Designing a nanobody against endonuclease III

The target is endonuclease III from Clostridia, a DNA repair enzyme, and the sequence used may be one domain of it. Its site is a patch of helices and loops where hydrophobic side chains lie among acidic ones.

Target sequence: MKNKANNIIAVLEEIYPNPKCGLDWGDDPYKLLIMAILSAQCTDARVNLVSKTLFQRFPKAEDMAKAELSEIEREIHSVGLYRSKAKALKDCCARICEVYGGEVPCEMNDLLTLRGVGRKVANLLRGDIFGLGGIVADTHCIRISGRLGFSDGKDPLKTEKALSKLIPLEKQSDFCHRIVLFGREVCISRAPKCKECKLKEYCEYCKL

Starting nanobody, 112 residues: EVQLVESGGGLVQAGGSLRLSCVASGIDYRLKNMAWYRQPPGNERDWVATIRPKGTWYADSVKGRFTVSRDNAKNTLYLQMNSLEPEDTATYYCWDLDKKIWGQGTLVTVSS

The predicted pose of the binder on its target:
Amino acid sequence: MKNKANNIIAVLEEIYPNPKCGLDWGDDPYKLLIMAILSAQCTDARVNLVSKTLFQRFPKAEDMAKAELSEIEREIHSVGLYRSKAKALKDCCARICEVYGGEVPCEMNDLLTLRGVGRKVANLLRGDIFGLGGIVADTHCIRISGRLGFSDGKDPLKTEKALSKLIPLEKQSDFCHRIVLFGREVCISRAPKCKECKLKEYCEYCKL
Amino acid sequence: EVQLVESGGGLVQAGGSLRLSCVASGIDYRLKNMAWYRQPPGNERDWVATIRPKGTWYADSVKGRFTVSRDNAKNTLYLQMNSLEPEDTATYYCWDLDKKIWGQGTLVTVSS
Repeated sequence: MKNKANNIIAVLEEIYPNPKCGLDWGDDPYKLLIMAILSAQCTDARVNLVSKTLFQRFPKAEDMAKAELSEIEREIHSVGLYRSKAKALKDCCARICEVYGGEVPCEMNDLLTLRGVGRKVANLLRGDIFGLGGIVADTHCIRISGRLGFSDGKDPLKTEKALSKLIPLEKQSDFCHRIVLFGREVCISRAPKCKECKLKEYCEYCKL
Repeated sequence: EVQLVESGGGLVQAGGSLRLSCVASGIDYRLKNMAWYRQPPGNERDWVATIRPKGTWYADSVKGRFTVSRDNAKNTLYLQMNSLEPEDTATYYCWDLDKKIWGQGTLVTVSS
């Protein structure tokens, strides 16, 4: 299983040598936190567009925490689930200011106390901000790990746990970014392009 | 080509202090988004601290005892380690979060 994982990592590194987060967070942890909350059921392109004016209005967590809820809602109106997301942004930033000294915390248990932050968002933040690694078990990761035979292909937490044991810590964040690219290009949800797939010799789905 | 070279490790008694350095070299290379990791004997690498222009972060096991910093003029990353415990024994590595480059490592041994 680990030898199979190492081979798959090497192939993905060759295909996607420099994977990048699709959110334009500008190396600002506050911005990545906000954008990650907004990205639930929303494209990165939409989140990037909304974020330009959002951060002009609310450049720091303190500004978001003090803002009227209706003000936040107006700024993010074009994002799906904007009412619940606006409350999550305000409450999350209030807690950061009150409990974490105005800085995004790094520990999983601290991150999970923030409204709008589940394990997927927390692992993204831990990996991309702090270099801690972390498996971002999104729909691509869940589907593709299942097809490759690493997981059940259904449960996010089981997927996270299985991959965390197989992928070296320092490679976990980039592996997840590569899997997103691979899942959009090749191993798509319907009618995956298995004929062209460079992972097919390692893939249990392809052999069926 | 960019190289990261750690130094300052050694043998120290519990309760003591050490300062680790990570010197970066390479044409036009500047430290920006950096982390310290450590690898205890026979174990996997564990995260220790991260430094970015806008903040510093620490693992719970070292918070309050270790301080990450840098000197941009010397292109050098530092880890000040105070109140050292035997559990801090490890090879310490610096890591460039953007270029994905490890340093060579420097061994720290904390005796009881």

Numbering runs sequentially along each chain and follows no antibody scheme. All structures and binding outcomes here come from computation, and none is measured.

The site centres on the target's I129, F130, G131 and L132, with P29 and C106 nearby and the acids D27, E103, E107, E170 and D174 around them. The nanobody meets it with all three CDR loops and several framework residues. Each candidate carries one swap and is compared with the parent, the best design so far.

What happens when the nanobody's CDR2 takes T to P at position 50? The swap is predicted to strengthen binding, and this candidate becomes the parent. Threonine rests on the target's F130 and hydrogen-bonds to its backbone. Proline gives up that bond but touches both F130 and L132, which suggests a better nonpolar fit. Elsewhere, the binder's N33 and R52 gain hydrogen bonds to the target's D27, and the binder's W47 reaches the target's E107. R52 loses the target's W25, and the binder's K54 loses its salt bridge to the target's D28.

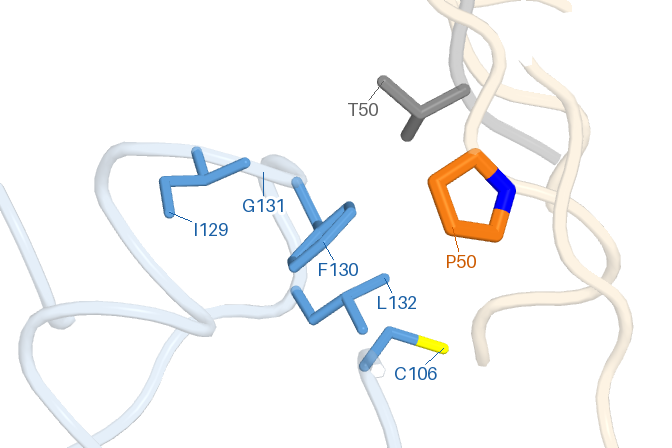
T to P at position 50 beside the target's F130 and L132, with the old side chain gray, the new one orange and target residues blue. The close-ups each come from a single predicted structure, whose polar contacts are dashed; only those that persist from model to model count as bonds in the text.

How does P to N at position 50 compare? Predicted binding is much weaker. Asparagine restores the hydrogen bond to the target's F130 backbone but misses L132, and the binder's R52 loses its contacts with the target's P29 and D27 backbone. That restored bond apparently cannot replace proline's fit.

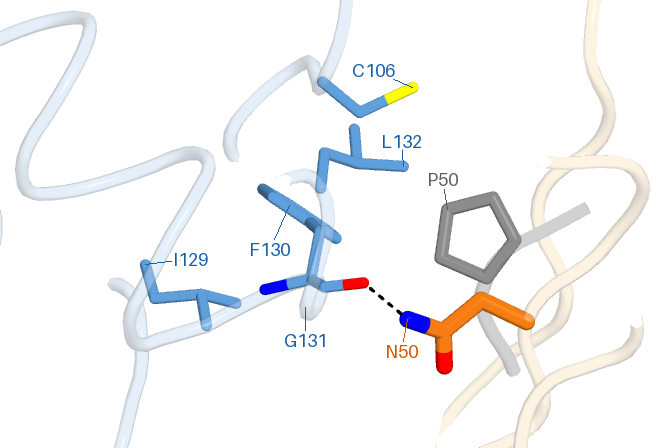
P to N at position 50, near the target's F130 and L132.

And P to L at position 50? This is predicted to weaken binding greatly. Leucine touches the target's F130 but not L132. The binder's K54 regains its salt bridge, but W47 and R52 lose the contacts they gained with proline. Since leucine is also nonpolar, shape probably matters here.

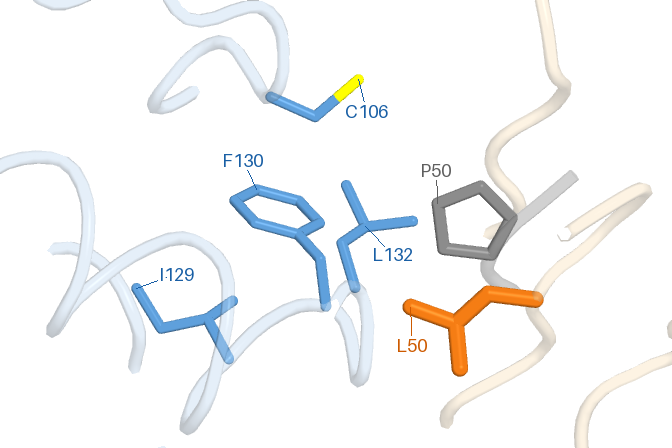
P to L at position 50, with the target's F130 and L132.

What about K to N at position 54, also in CDR2? The swap is predicted to strengthen binding and is carried forward. In the parent, lysine has no lasting contact with the target, and asparagine only grazes the target's E103. A short polar side chain may suit this edge, though so light a contact does not explain the gain.

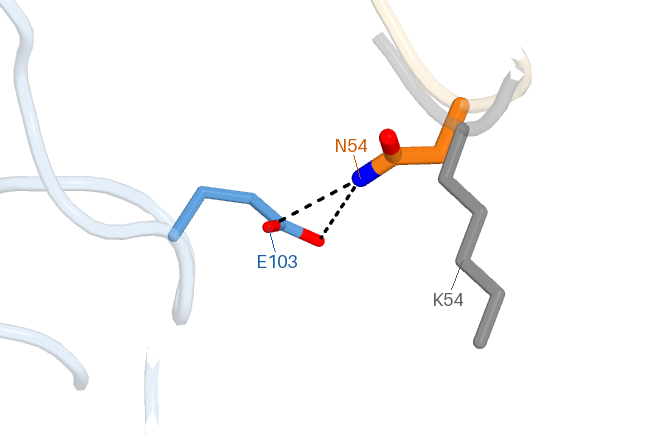
K to N at position 54, beside the target's E103.

What does P to Y at position 50 do? It is predicted to weaken binding sharply, and the complex can no longer be modelled reliably. A large aromatic ring may not fit where proline sits against the target's F130 and L132.

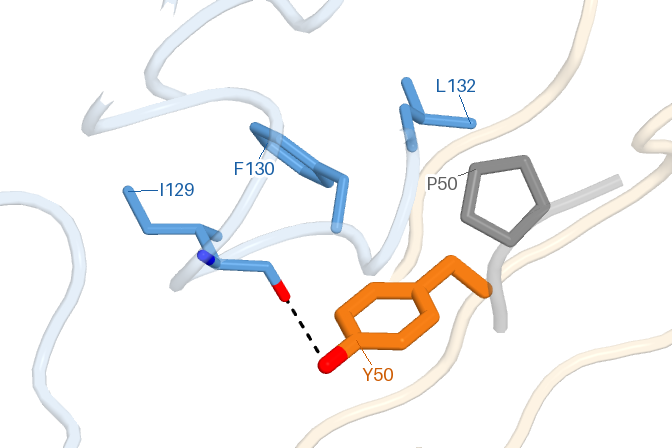
P to Y at position 50, near the target's I129, F130 and L132.

How does N to L at position 54 fare? Binding is predicted to weaken greatly. Leucine brushes the target's E103 just as asparagine does, but the binder's K32 and R52 both lose their salt bridges to the target's D27. R52 also trades a hydrogen bond to the D27 backbone for one to the F130 backbone. The cost seems to lie in this rearrangement, which the local contact leaves unexplained.

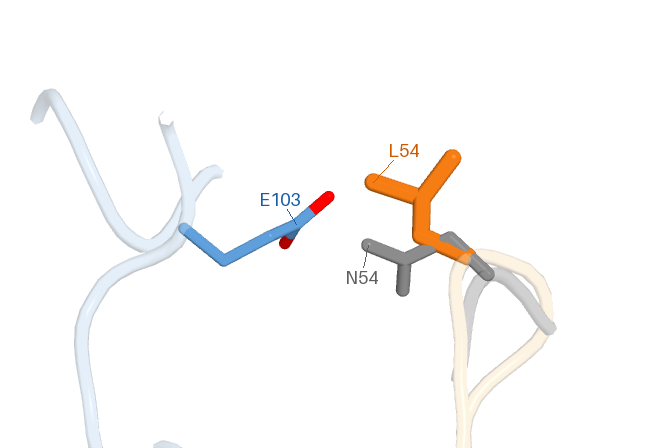
N to L at position 54, next to the target's E103.

What follows from K to D at position 32, in CDR1? Predicted binding falls steeply. Lysine forms a salt bridge with the target's D27, whereas aspartate finds no stable partner and is probably repelled. The neighbouring N33 loses its hydrogen bond to D27 too, and a new contact between the binder's W95 and the target's E170 does not compensate.

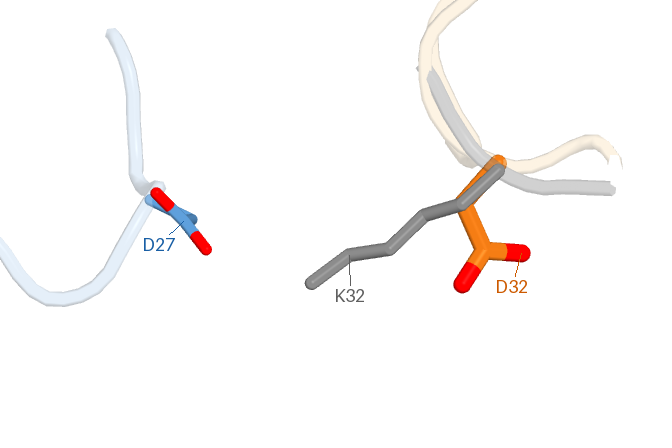
K to D at position 32, with the target's D27.

What about R to Y at position 52, in CDR2? The swap is predicted to weaken binding severely, leaving no dependable model of the complex. Arginine makes a salt bridge with the target's D27, hydrogen-bonds to the backbones of D27 and I129, and lies against P29, I129 and F130. Tyrosine, uncharged and rigid, is unlikely to do all these jobs.

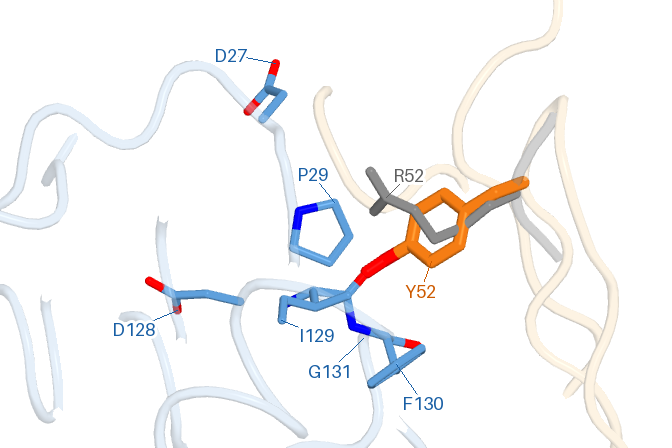
R to Y at position 52, among the target's D27, P29, I129 and F130.

How does R to M at position 52 turn out? Predicted binding is far weaker. Of arginine's contacts, methionine keeps only the one with the target's F130, and the binder's N33 lets go of the target's D27. A long, flexible side chain seems insufficient without the charged, hydrogen-bonding tip.

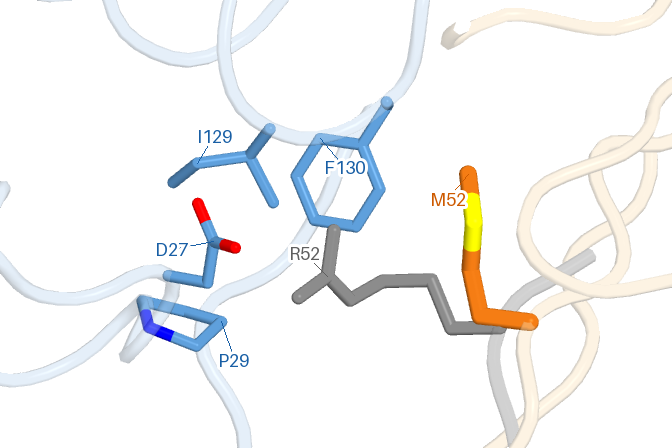
R to M at position 52, near the target's D27, P29, I129 and F130.

What is the effect of P to E at position 50? It is predicted to weaken binding greatly, and the nanobody's placement becomes uncertain. Replacing proline would put a charge against the target's F130 and L132, where losing its surrounding water is probably costly.

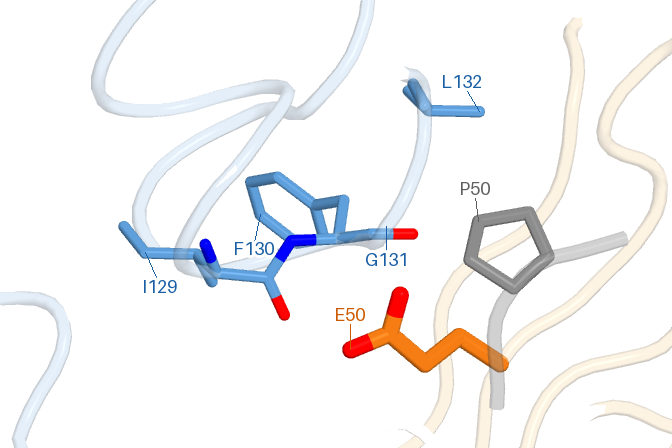
P to E at position 50, beside the target's F130 and L132.

What happens with W to Y at position 57, in CDR2? This is predicted to weaken binding. Both rings lie against the target's C106 and F130, so a change of partners does not explain the result. Tryptophan's larger ring may cover them more fully.

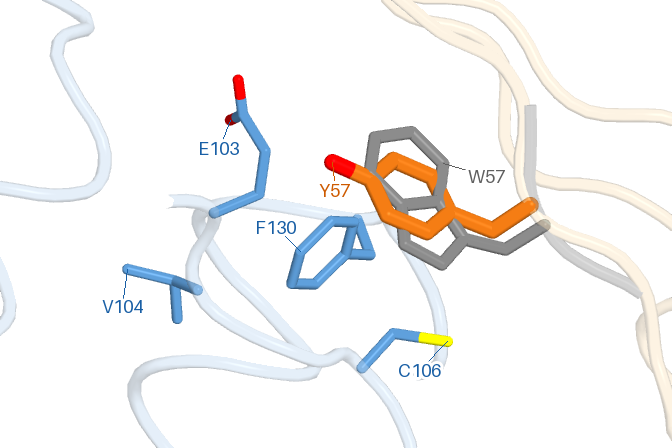
W to Y at position 57, with the target's C106 and F130.

And R to G at position 52? A large loss of binding is predicted, with no trustworthy arrangement of the two proteins. Glycine has no side chain to take over arginine's links to the target's D27, P29, I129 and F130, and it may also loosen the loop.

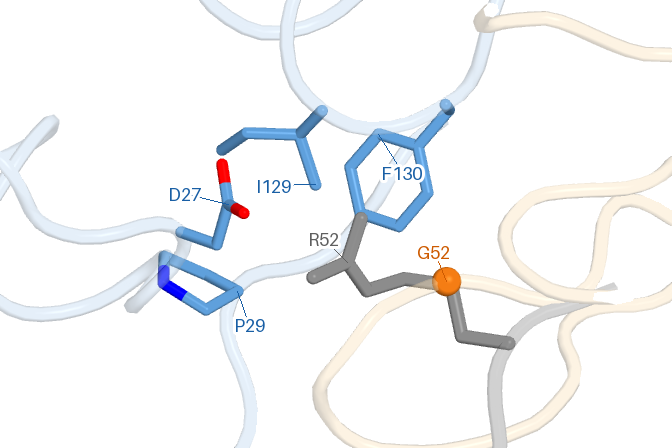
R to G at position 52, near the target's D27, P29, I129 and F130.

What does A to V at position 35, in CDR1, bring? It is predicted to strengthen binding, and this candidate becomes the parent. Alanine makes no consistent target contact, while valine reaches the target's G131. Glycine leaves its backbone exposed, and valine's two extra methyl groups plausibly fill the space above it. The binder's W95 also gains contact with G131, its L97 meets the target's F130, and its R45 forms a salt bridge with the target's E170.

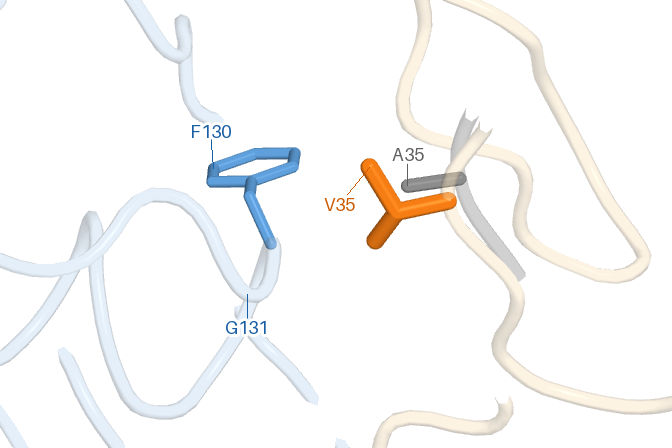
A to V at position 35, beside the target's F130 and G131.

How does P to D at position 50 fare? Binding is predicted to weaken sharply, and no reliable complex emerges. Aspartate is shorter than glutamate, but it too would bring a charge to the nonpolar spot that proline occupies on the target's F130 and L132.

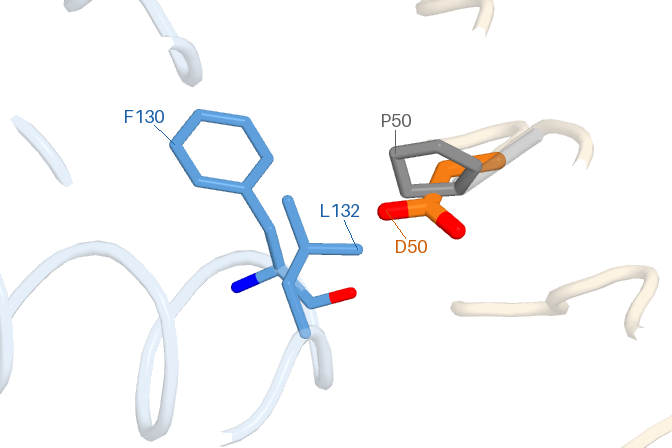
P to D at position 50, laid onto the earlier design's pose, with the target's F130 and L132.

What comes of R to D at position 52? This is predicted to weaken binding greatly, and the binder's position cannot be modelled with confidence. Aspartate lacks arginine's reach and would set a negative charge near the target's D27, probably turning attraction into repulsion.

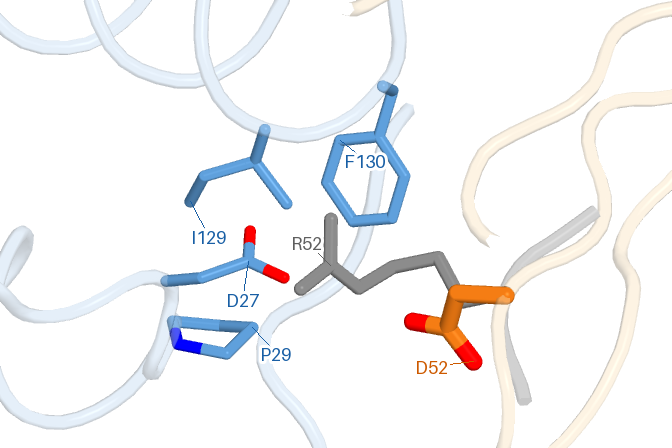
R to D at position 52, laid onto the earlier design's pose, with the target's D27, P29, I129 and F130.

What about D to G at position 28 of the nanobody, in CDR1? Predicted binding is essentially unchanged, and the parent stays. Neither residue holds a contact with the target, so this position seems to contribute little.

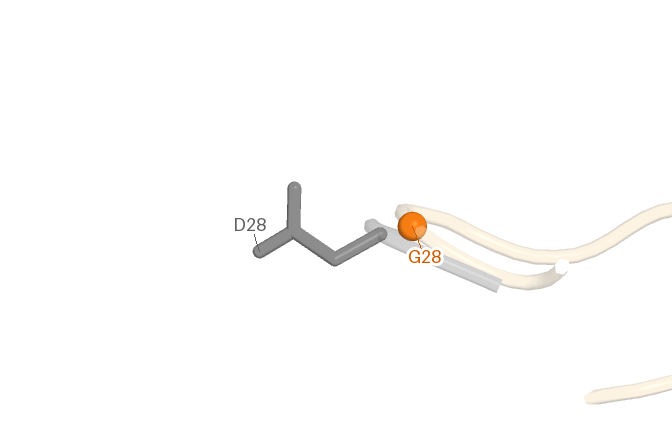
D to G at position 28, with no target residue close enough to be drawn.

The best design carries three swaps: T to P at position 50, K to N at position 54 and A to V at position 35. It is predicted to bind far more strongly than the starting nanobody, and its interface is modelled with confidence.

Final sequence: EVQLVESGGGLVQAGGSLRLSCVASGIDYRLKNMVWYRQPPGNERDWVAPIRPNGTWYADSVKGRFTVSRDNAKNTLYLQMNSLEPEDTATYYCWDLDKKIWGQGTLVTVSS

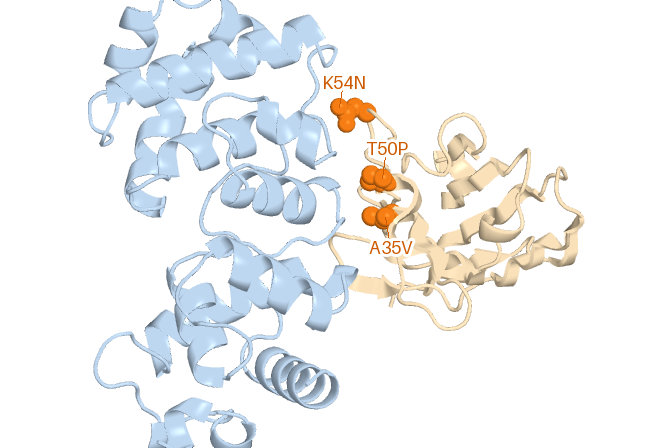
The whole final complex, with the target pale blue, the binder pale orange and the side chains that differ from the start as orange spheres.

What does this target want from a binder? At the centre, the predictions favor closely fitted nonpolar side chains: the binder's P50 on the target's F130 and L132, W57 on C106 and F130, and V35 on G131. Around the target's D27 they favor positive charge and hydrogen-bond donors, supplied by the binder's K32, N33 and especially R52, which links that acid to the hydrophobic patch. At position 54 they favor the small, polar asparagine, which hydrogen-bonds to the target's E103 in the final model.

The binder's Y37, W47, W95 and L97 also cover the central patch, while its E44, R45 and K100 form salt bridges with the target's K2, E170 and D174, respectively. These positions are never varied, so their importance is untested.

The predictions argue against bulky or acidic side chains at position 50, and against asparagine there too. They also disfavor an acid at 32, leucine at 54, the smaller tyrosine ring at 57, and every replacement tried for the arginine at 52.